Client: The target is a bacterial transcriptional regulator of the HxlR family.

Target sequence: MVNDTALPDPSFVFRSDCPSRAILDQIADKWSIMVLAVLLREPHRFNAIKRRLEGVTQRVLTHTLRKLERNGMITRTVIDGRVLGVEYALTPLGRSLHEPLGALLTWTTQRMSEIQQHQQSFDARFST

Starting minibinder: SSAREEFIRAQKEYVKTKKQFKKVLKSLPDKEDKSFLQALWEVYKDAMEEKFEKLKKKIKEEQ

Predicted starting complex, target first:
């Protein structure tokens, strides 16, 4: 019999629509992380961000930027210059994602060989 | 100094992580997985560069 104190009460139900899950889903989205990566050093205008993200459509980038702004990860600022425009910049909250995302990188690079071994074993069970 | 020791330790970890990252990135067959891992690397790299700059400042102040 397995005794695992990490398991919740059997009557507990995980919900897919809880608020913390929605934020985690956004942060795990590759376009969101790539936008954050582009903005690490300096603010950028929309088209500059788009040029740095190979394959992103205008619709997907607009949606991604709106979600990041709604969650407080970036700000949108009107700039006054030769051409009126909008710049996007990381907030302190957005920059604070260094820690969790950095930890995810180190875990992934440390454990990928183990994960791939499990994948190979699983795949071998379904080959002739 | 304490800051100098921390800087050396952080540098060693960065080099080790960079090597592991390149190896894992090369092993991934899927372009989407590569792009995701690359984005994580950029965030990690930026955090470590910021850490190195703070430590260099502390070392200079300790002199």
């Amino acid at each position: 019999m397995v005794n695992d104190t990490a398991l919740p009460d059997p009557s507990f139900v995980f919900r897919s629509d809880c608020p913390s899950r929605a934020i985690l889903d956004q942060i795990a989205d590759k376009w969101s992380i790539m936008v954050l990566a582009v903005l690490l050093r300096e603010p950028h205008r929309f088209n500059a961000i788009k040029r740095r993200l190979e394959g992103v459509t205008q619709r997907v980038l607009t949606h991604t930027l709106r979600k990041l702004e709604r969650n407080g990860m970036i700000t949108r600022t009107v700039i006054d210059g030769r051409v009126l425009g909008v710049e996007y910049a990381l907030t302190p909250l957005g920059r604070s994602l260094h820690e969790p995302l950095g930890a995810l990188l180190t875990w992934t690079t440390q454990r990928m060989s183990e994960i791939q071994q499990h994948q190979q074993s699983f795949d071998a069970r379904f080959s002739t | 100094s304490s800051a100098r020791e921390e800087f050396i330790r952080a540098q060693k970890e960065y080099v080790k992580t960079k090597k592991q990252f390149k190896k894992v990135l090369k092993s991934l067959p899927d372009k989407e997985d590569k792009s995701f891992l690359q984005a994580l690397w950029e965030v990690y790299k930026d955090a470590m560069e910021e850490k190195f700059e703070k430590l260099k400042k502390k070392i200079k102040e300790e002199q």

All structures and binding effects here come from computation, not measurement.

The first mutant has L40W and D46Y. Binder Leu40 packs on the target's Ile33, Leu101, Leu104 and Leu105, while binder Asp46 touches the target's Leu40 and forms a salt bridge with its Arg95. Tighter or looser binding?

Consultant: Looser, by prediction, so the start remains the working design. No reliable pose emerges. Tryptophan may be too bulky for that hydrophobic patch, but either mutation could be responsible.

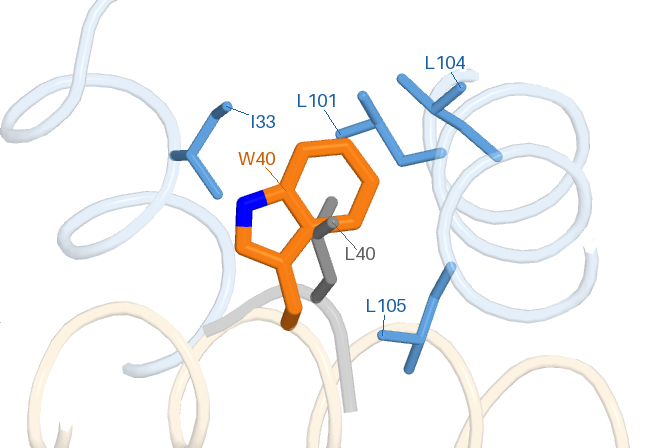
L40W beside target Ile33, Leu101, Leu104 and Leu105, with the old side chain gray, the new one orange and target residues blue. Each close-up shows one of several predicted models, with close polar atoms joined by dashes; the discussion ignores those that don't recur across predictions.

Client: Binder Gln20 grazes target Thr109 and Gln110, and binder Tyr44 lies on target Gly102 and Leu105. Would Q20N with Y44G strengthen the grip?

Consultant: No, the predicted grip weakens, and the binder's placement is uncertain. Glycine removes the ring and tends to destabilize helices, which could explain it.

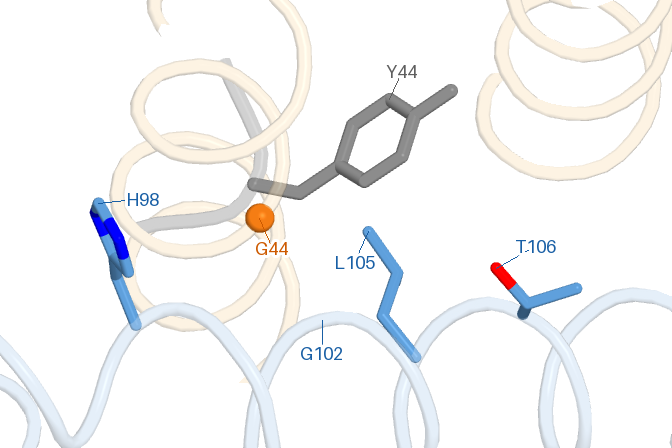
Y44G with target His98, Gly102, Leu105 and Thr106.

Client: Next is V43I with D46Y. Binder Val43 packs on target His98 and Leu101, and binder Asp46 pairs with target Arg95. Does this mutant outperform the working design?

Consultant: It does in the predictions, and both mutations carry forward. Ile43 additionally reaches the target's Ala37 and Leu40. Tyr46 packs on target Leu40 and Arg41 and hydrogen bonds to Arg95. Broader packing probably repays the lost salt bridge. Since D46Y also appears here, L40W becomes the likelier culprit in the first mutant.

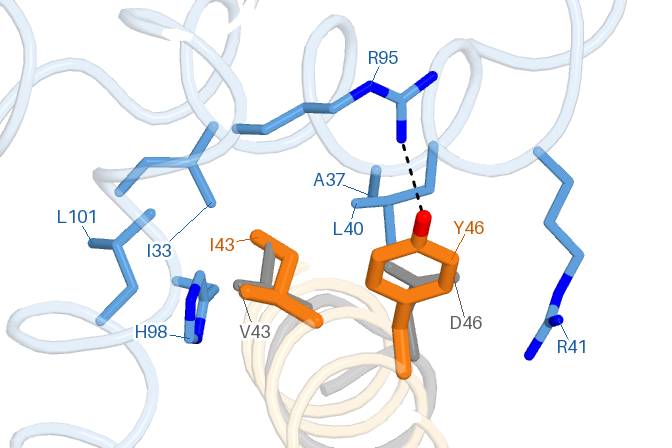
V43I and D46Y among target Ala37, Leu40, Arg41, Arg95, His98 and Leu101.

Client: What is the net effect of Q20F and Y46M? Binder Gln20 only skims the target, while Tyr46 has the contacts you just described.

Consultant: A large predicted loss, with no dependable pose. Methionine cannot reproduce tyrosine's flat ring or its hydroxyl, though the added bulk at position 20 may also matter.

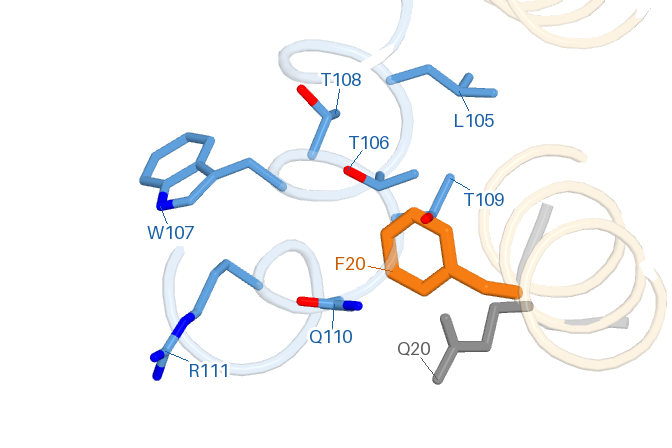
Q20F laid onto the working design's pose, near target Thr106, Thr109 and Gln110.

Client: Binder Phe21 rests on target Thr109, and binder Ala47 on target His98. Do F21S and A47L make the binder less effective?

Consultant: Yes, it is predicted to be less effective, and its position is unresolved. Serine gives up aromatic packing, and leucine may crowd the target's His98.

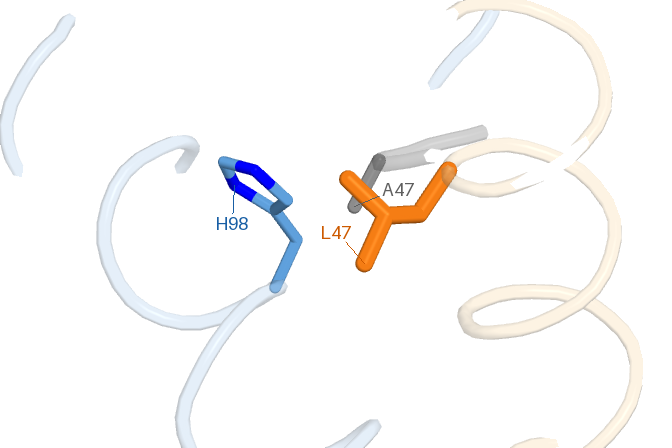
A47L next to target His98.

Client: Take the same binder residues, Phe21 on target Thr109 and Ala47 on target His98. Is F21Y with A47S favourable?

Consultant: Yes, strongly favourable as computed, and this becomes the working design. Ser47 hydrogen bonds to target His98, including its backbone, and binder Tyr46 gains packing on target Arg95 and His98. Tyr21 only brushes target Leu105 and Thr109. A small hydroxyl side chain seems well suited to position 47, although neither mutation is tested alone.

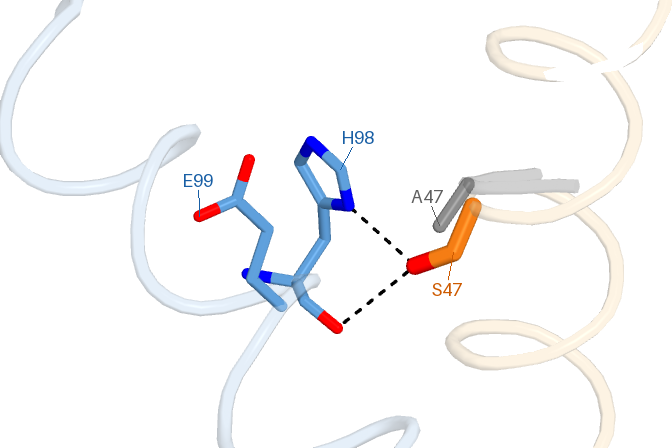
A47S with target His98 and Glu99.

Client: Binder Val24 packs on target Thr109 and Met112, and Lys31, in the binder's loop, forms a salt bridge with target Glu54. Tighter or looser after V24Q and K31N?

Consultant: Looser in the model. Gln24 hardly meets those residues, and Asn31 has no lasting contact. Binder Ser27 loses its hydrogen bond to target Gln116, and binder Leu37 and Leu40 lose some packing. Giving up both hydrophobic contact and a charge pair probably loosens this end.

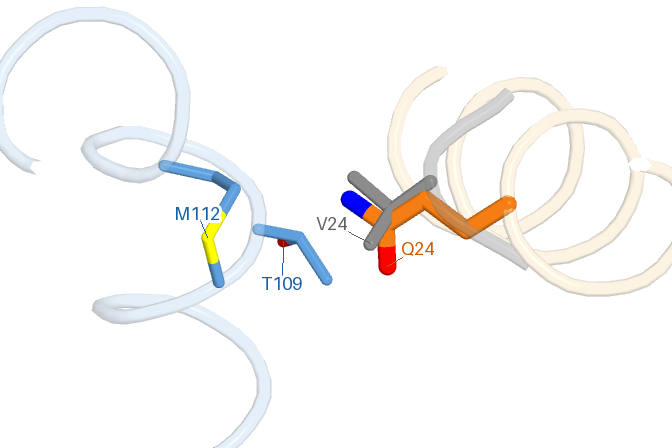
V24Q facing target Thr109 and Met112.

Client: Would W41L and S47Q strengthen the grip? Binder Trp41 covers target Leu105, and binder Ser47 bonds to target His98.

Consultant: No, the computed grip is far weaker, with no convincing pose. Leucine offers less surface than tryptophan, and glutamine may be too long to bond where serine does.

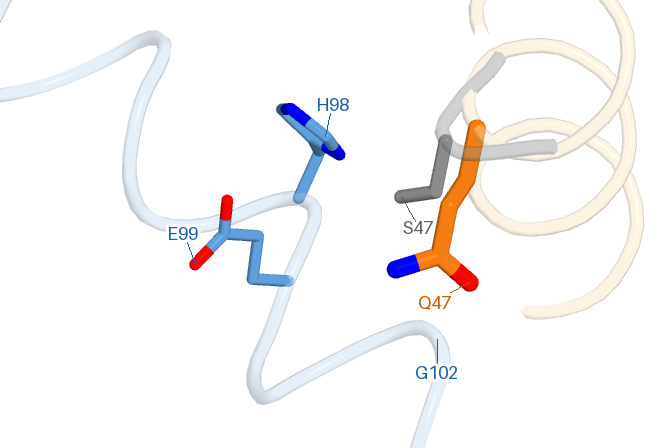
S47Q near target His98, Glu99 and Gly102.

Client: Binder Leu40 sits on target Leu104 and Leu105, and binder Tyr46 on target Leu40, Arg41, Arg95 and His98. Does L40A with Y46A outperform the working design?

Consultant: No, it is predicted to underperform badly, and no trustworthy complex forms. Alanine suits a helix, so the likely cause is lost packing at one or both sites.

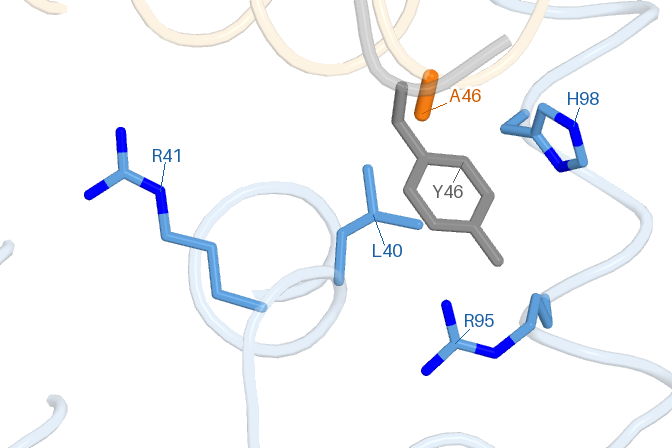
Y46A with target Leu40, Arg41, Arg95 and His98.

Client: Binder Glu32 has a salt bridge to target Lys30, and binder Leu37 packs on target Leu105. What is the net effect of E32G and L37K?

Consultant: A net loss in predicted binding. Gly32 makes no steady contact. Lys37 still touches target Leu105 and adds hydrogen bonds to Thr108 and Thr109, while binder Glu50 meets target His98. Those gains may not cover the cost of a more flexible loop and a charge beside a hydrophobic surface.

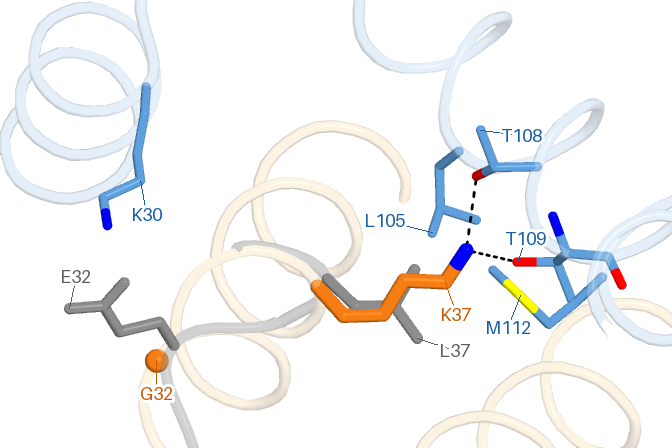
L37K and E32G with target Lys30, Leu105, Thr108 and Thr109.

Client: Binder Tyr21 lightly touches target Leu105 and Thr109, and Ser47 bonds to target His98. Do Y21T and S47T make the binder less effective?

Consultant: Yes, according to the prediction. Yet Thr47 keeps the hydrogen bonds and packs on target His98 and Glu99, and Thr21 packs on target Thr109. The contacts don't explain the drop, though threonine's branched side chain is a poor fit for helices.

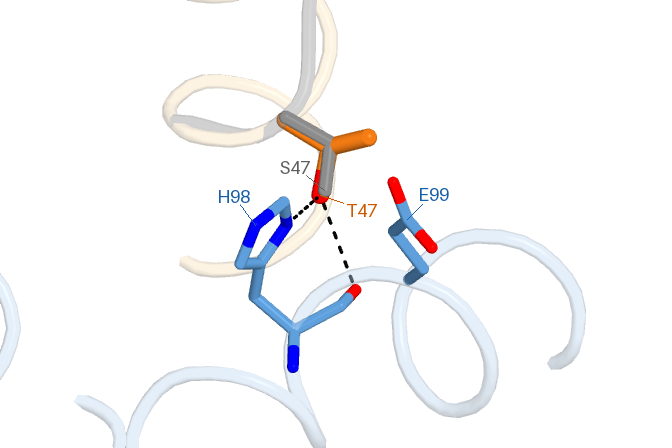
S47T beside target His98 and Glu99.

Client: Is Y21H with Y44F favourable? Binder Tyr21 brushes target Leu105 and Thr109, and Tyr44 lies over target Gly102 and Leu105.

Consultant: No, it is modelled as unfavourable. Both new rings touch the same residues as the old ones, so the contacts offer no clear reason.

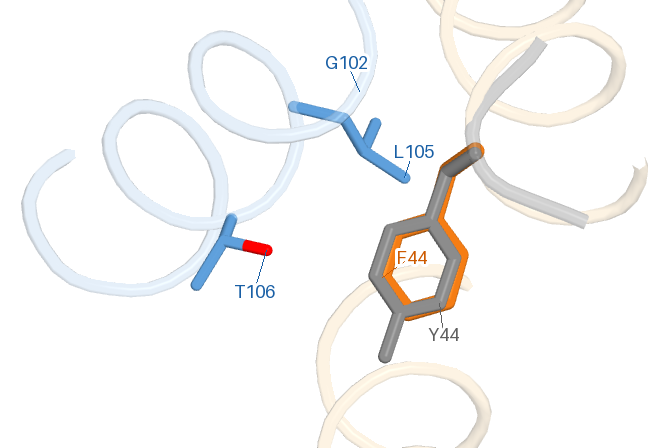
Y44F over target Gly102, Leu105 and Thr106.

Client: Tighter or looser after V24M and E32M? Binder Val24 contacts target Thr109 and Met112, and Glu32 pairs with target Lys30.

Consultant: Tighter by prediction, so both mutations join the working design. Met24 keeps valine's partners and reaches target Thr108, and binder Tyr21 settles onto target Leu105 and Thr109. Met32 has no steady contact, but binder Asp33 takes over the salt bridge to Lys30. Binder Leu37 and Tyr46 stop packing on target Leu105 and Arg95, respectively. The longer hydrophobic side chain at 24 plausibly fills its site better, though the credit cannot be divided.

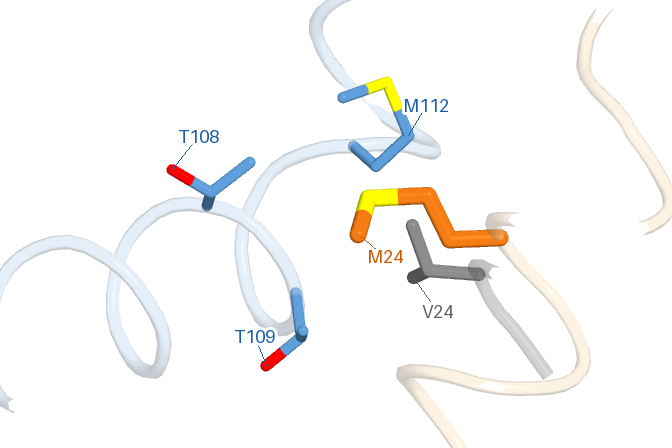
V24M against target Thr108, Thr109 and Met112.

Client: Binder Gln20 skims target Thr109 and Gln110, and binder Leu40 packs on target Leu101, Leu104 and Leu105. Would Q20N with L40W strengthen the grip?

Consultant: No, a weaker grip is expected. Asn20 packs on target Thr109. Trp40 hydrogen bonds to the backbone of target Leu101 and packs on Leu104, Leu105 and Thr108. However, binder Tyr21 loses its packing and binder Phe36 leaves target Ala28, suggesting that the large ring displaces other parts of the interface.

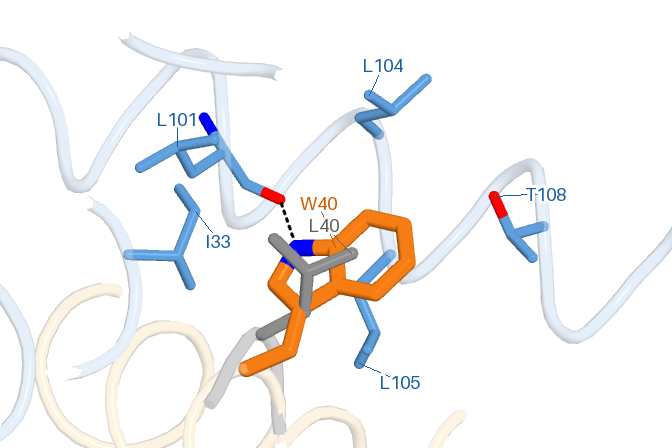
L40W among target Ile33, Leu101, Leu104, Leu105 and Thr108.

Client: Now Q20N and Y44G on this working design, where binder Gln20 skims target Thr109 and Gln110 and Tyr44 covers target Gly102, Leu105 and Thr106. Does that outperform it?

Consultant: No, it falls far short in the predictions. Asn20 again packs on target Thr109, but Gly44 scarcely reaches the target, and binder Tyr21 and Phe36 lose contacts. The previous mutant shares Q20N and loses less, which points to Y44G. Target Gly102 has no side chain, so it probably leaves a hollow that a ring can fill.

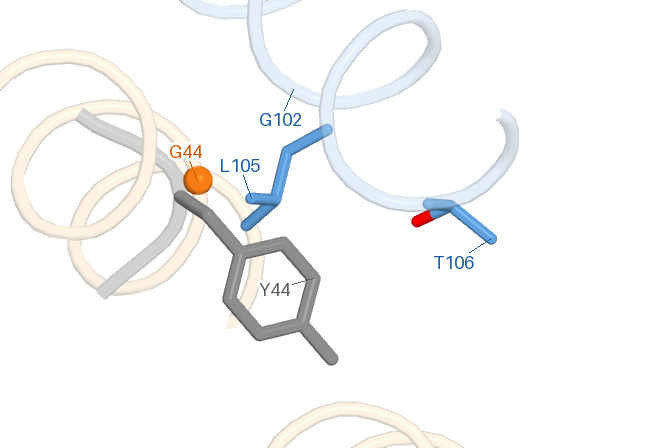
Y44G opposite target Gly102, Leu105 and Thr106.

Client: Binder Tyr21 packs on target Leu105 and Thr109, and binder Ser35 on target Met34. What is the net effect of Y21F and S35E?

Consultant: A computed net loss. Phe21 keeps the same partners. Glu35 still touches target Met34 but also meets Glu54, and repulsion between the negative charges is a likely cause. Binder Phe36 and Ala39 lose some packing nearby.

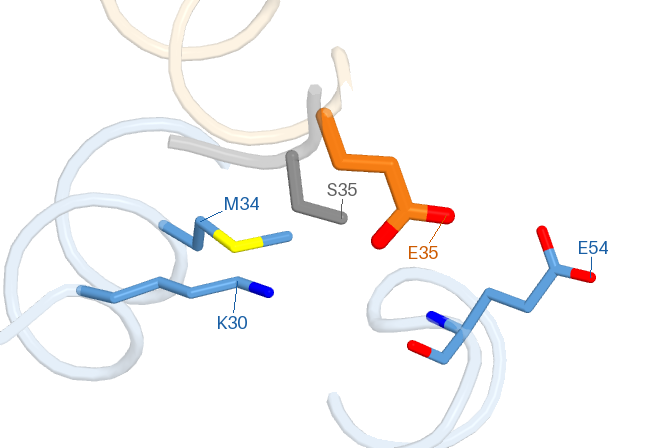
S35E near target Lys30, Met34 and Glu54.

Client: Do E42Q and I43L make the binder less effective? Binder Glu42 grazes target Ala37 and Arg41, and Ile43 packs on target Ala37, Leu40, His98 and Leu101.

Consultant: Yes, much less effective, as modelled. Gln42 stays peripheral, and Leu43 no longer reaches target Ala37. Binder Tyr46 trades packing on target Arg41 for Arg95, and Phe36 loses target Ala28 and Asp29. Isoleucine's shape may fit better, and removing a negative charge near Arg41 may also hurt.

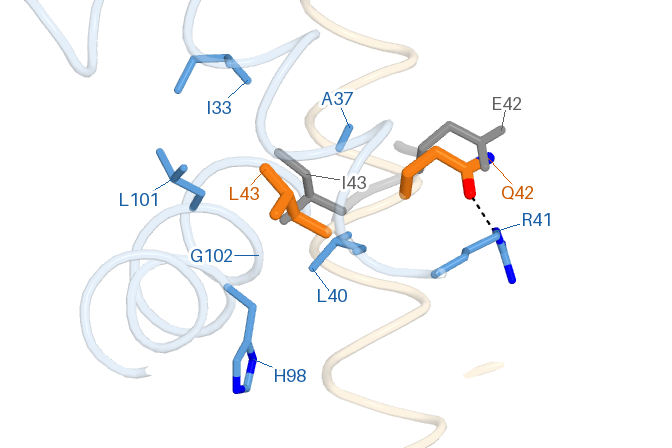
I43L and E42Q with target Ala37, Leu40, Arg41, His98 and Leu101.

Client: Binder Phe36 spans target Ala28, Asp29, Lys30 and Ile33, and Ser47 bonds to target His98. Is F36L with S47L favourable?

Consultant: No, the prediction is unfavourable. Leu36 retains only target Ile33, and Leu47 packs on target His98 and Glu99 without hydrogen bonding. Both the lost aromatic reach and the missing hydroxyl could contribute.

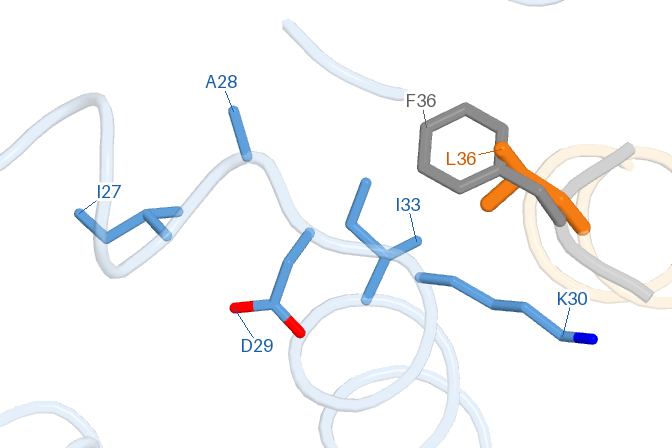
F36L with target Ala28, Asp29, Lys30 and Ile33.

Client: Binder Glu13 just touches target Gln110, and Asp33 forms the salt bridge with target Lys30. Tighter or looser after E13Q and D33W?

Consultant: Predicted binding is looser. Gln13 remains marginal, and Trp33 packs on target Lys30 without pairing with its charge. The binder's loop gains contacts, including a salt bridge from Lys31 to target Glu54, but binder Tyr21 loses its packing and Ser27 its bond to target Gln116. The loop may shift at the first helix's expense.

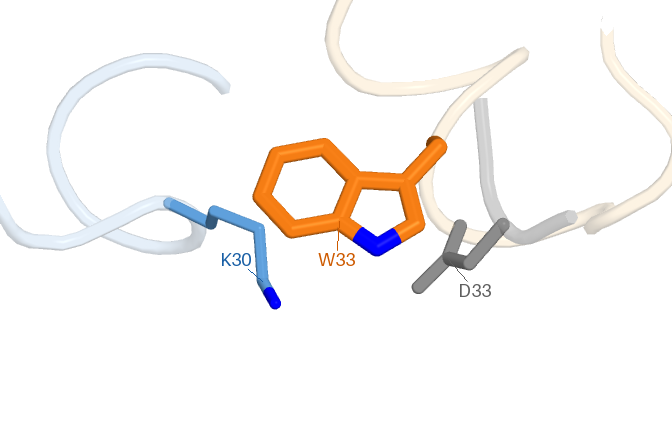
D33W beside target Lys30.

Client: Which design is best overall?

Consultant: The working design, carrying F21Y, V24M, E32M, V43I, D46Y and A47S. It is predicted to bind far better than the start, with a confidently modelled interface.

Final sequence: SSAREEFIRAQKEYVKTKKQYKKMLKSLPDKMDKSFLQALWEIYKYSMEEKFEKLKKKIKEEQ

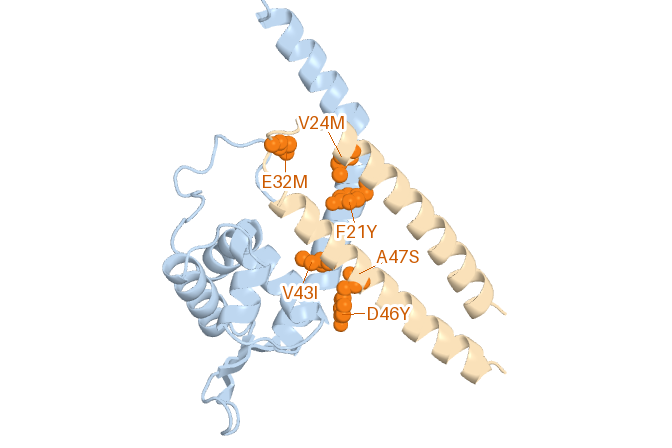
The whole final complex, with the target pale blue, the binder pale orange and side chains that differ from the start as orange spheres.

Client: What does this target want from a binder?

Consultant: The predictions favor a largely hydrophobic face on the binder's second helix: Phe36 against target Ala28 to Lys30 and Ile33, Leu40 and Trp41 on the patch around target Leu105, Ile43 between target Ala37 and Leu101, and Tyr44 over target Gly102. At the polar edge, they favor Tyr46 by target Arg41 and Arg95, and a small Ser47 bonding to target His98.

On the first helix, Tyr21 and Met24 cover the area around target Thr109, and Ser27 bonds to target Gln116. Binder Asp33 and Glu49 supply negative charges for target Lys30 and Arg41.

The predictions argue against tryptophan or alanine at binder position 40, glycine at 44, anything larger than serine at 47, losing the rings at 36 or 46, and an acidic residue at 35 near target Glu54. Because the mutations come in pairs, each single-position preference remains an inference.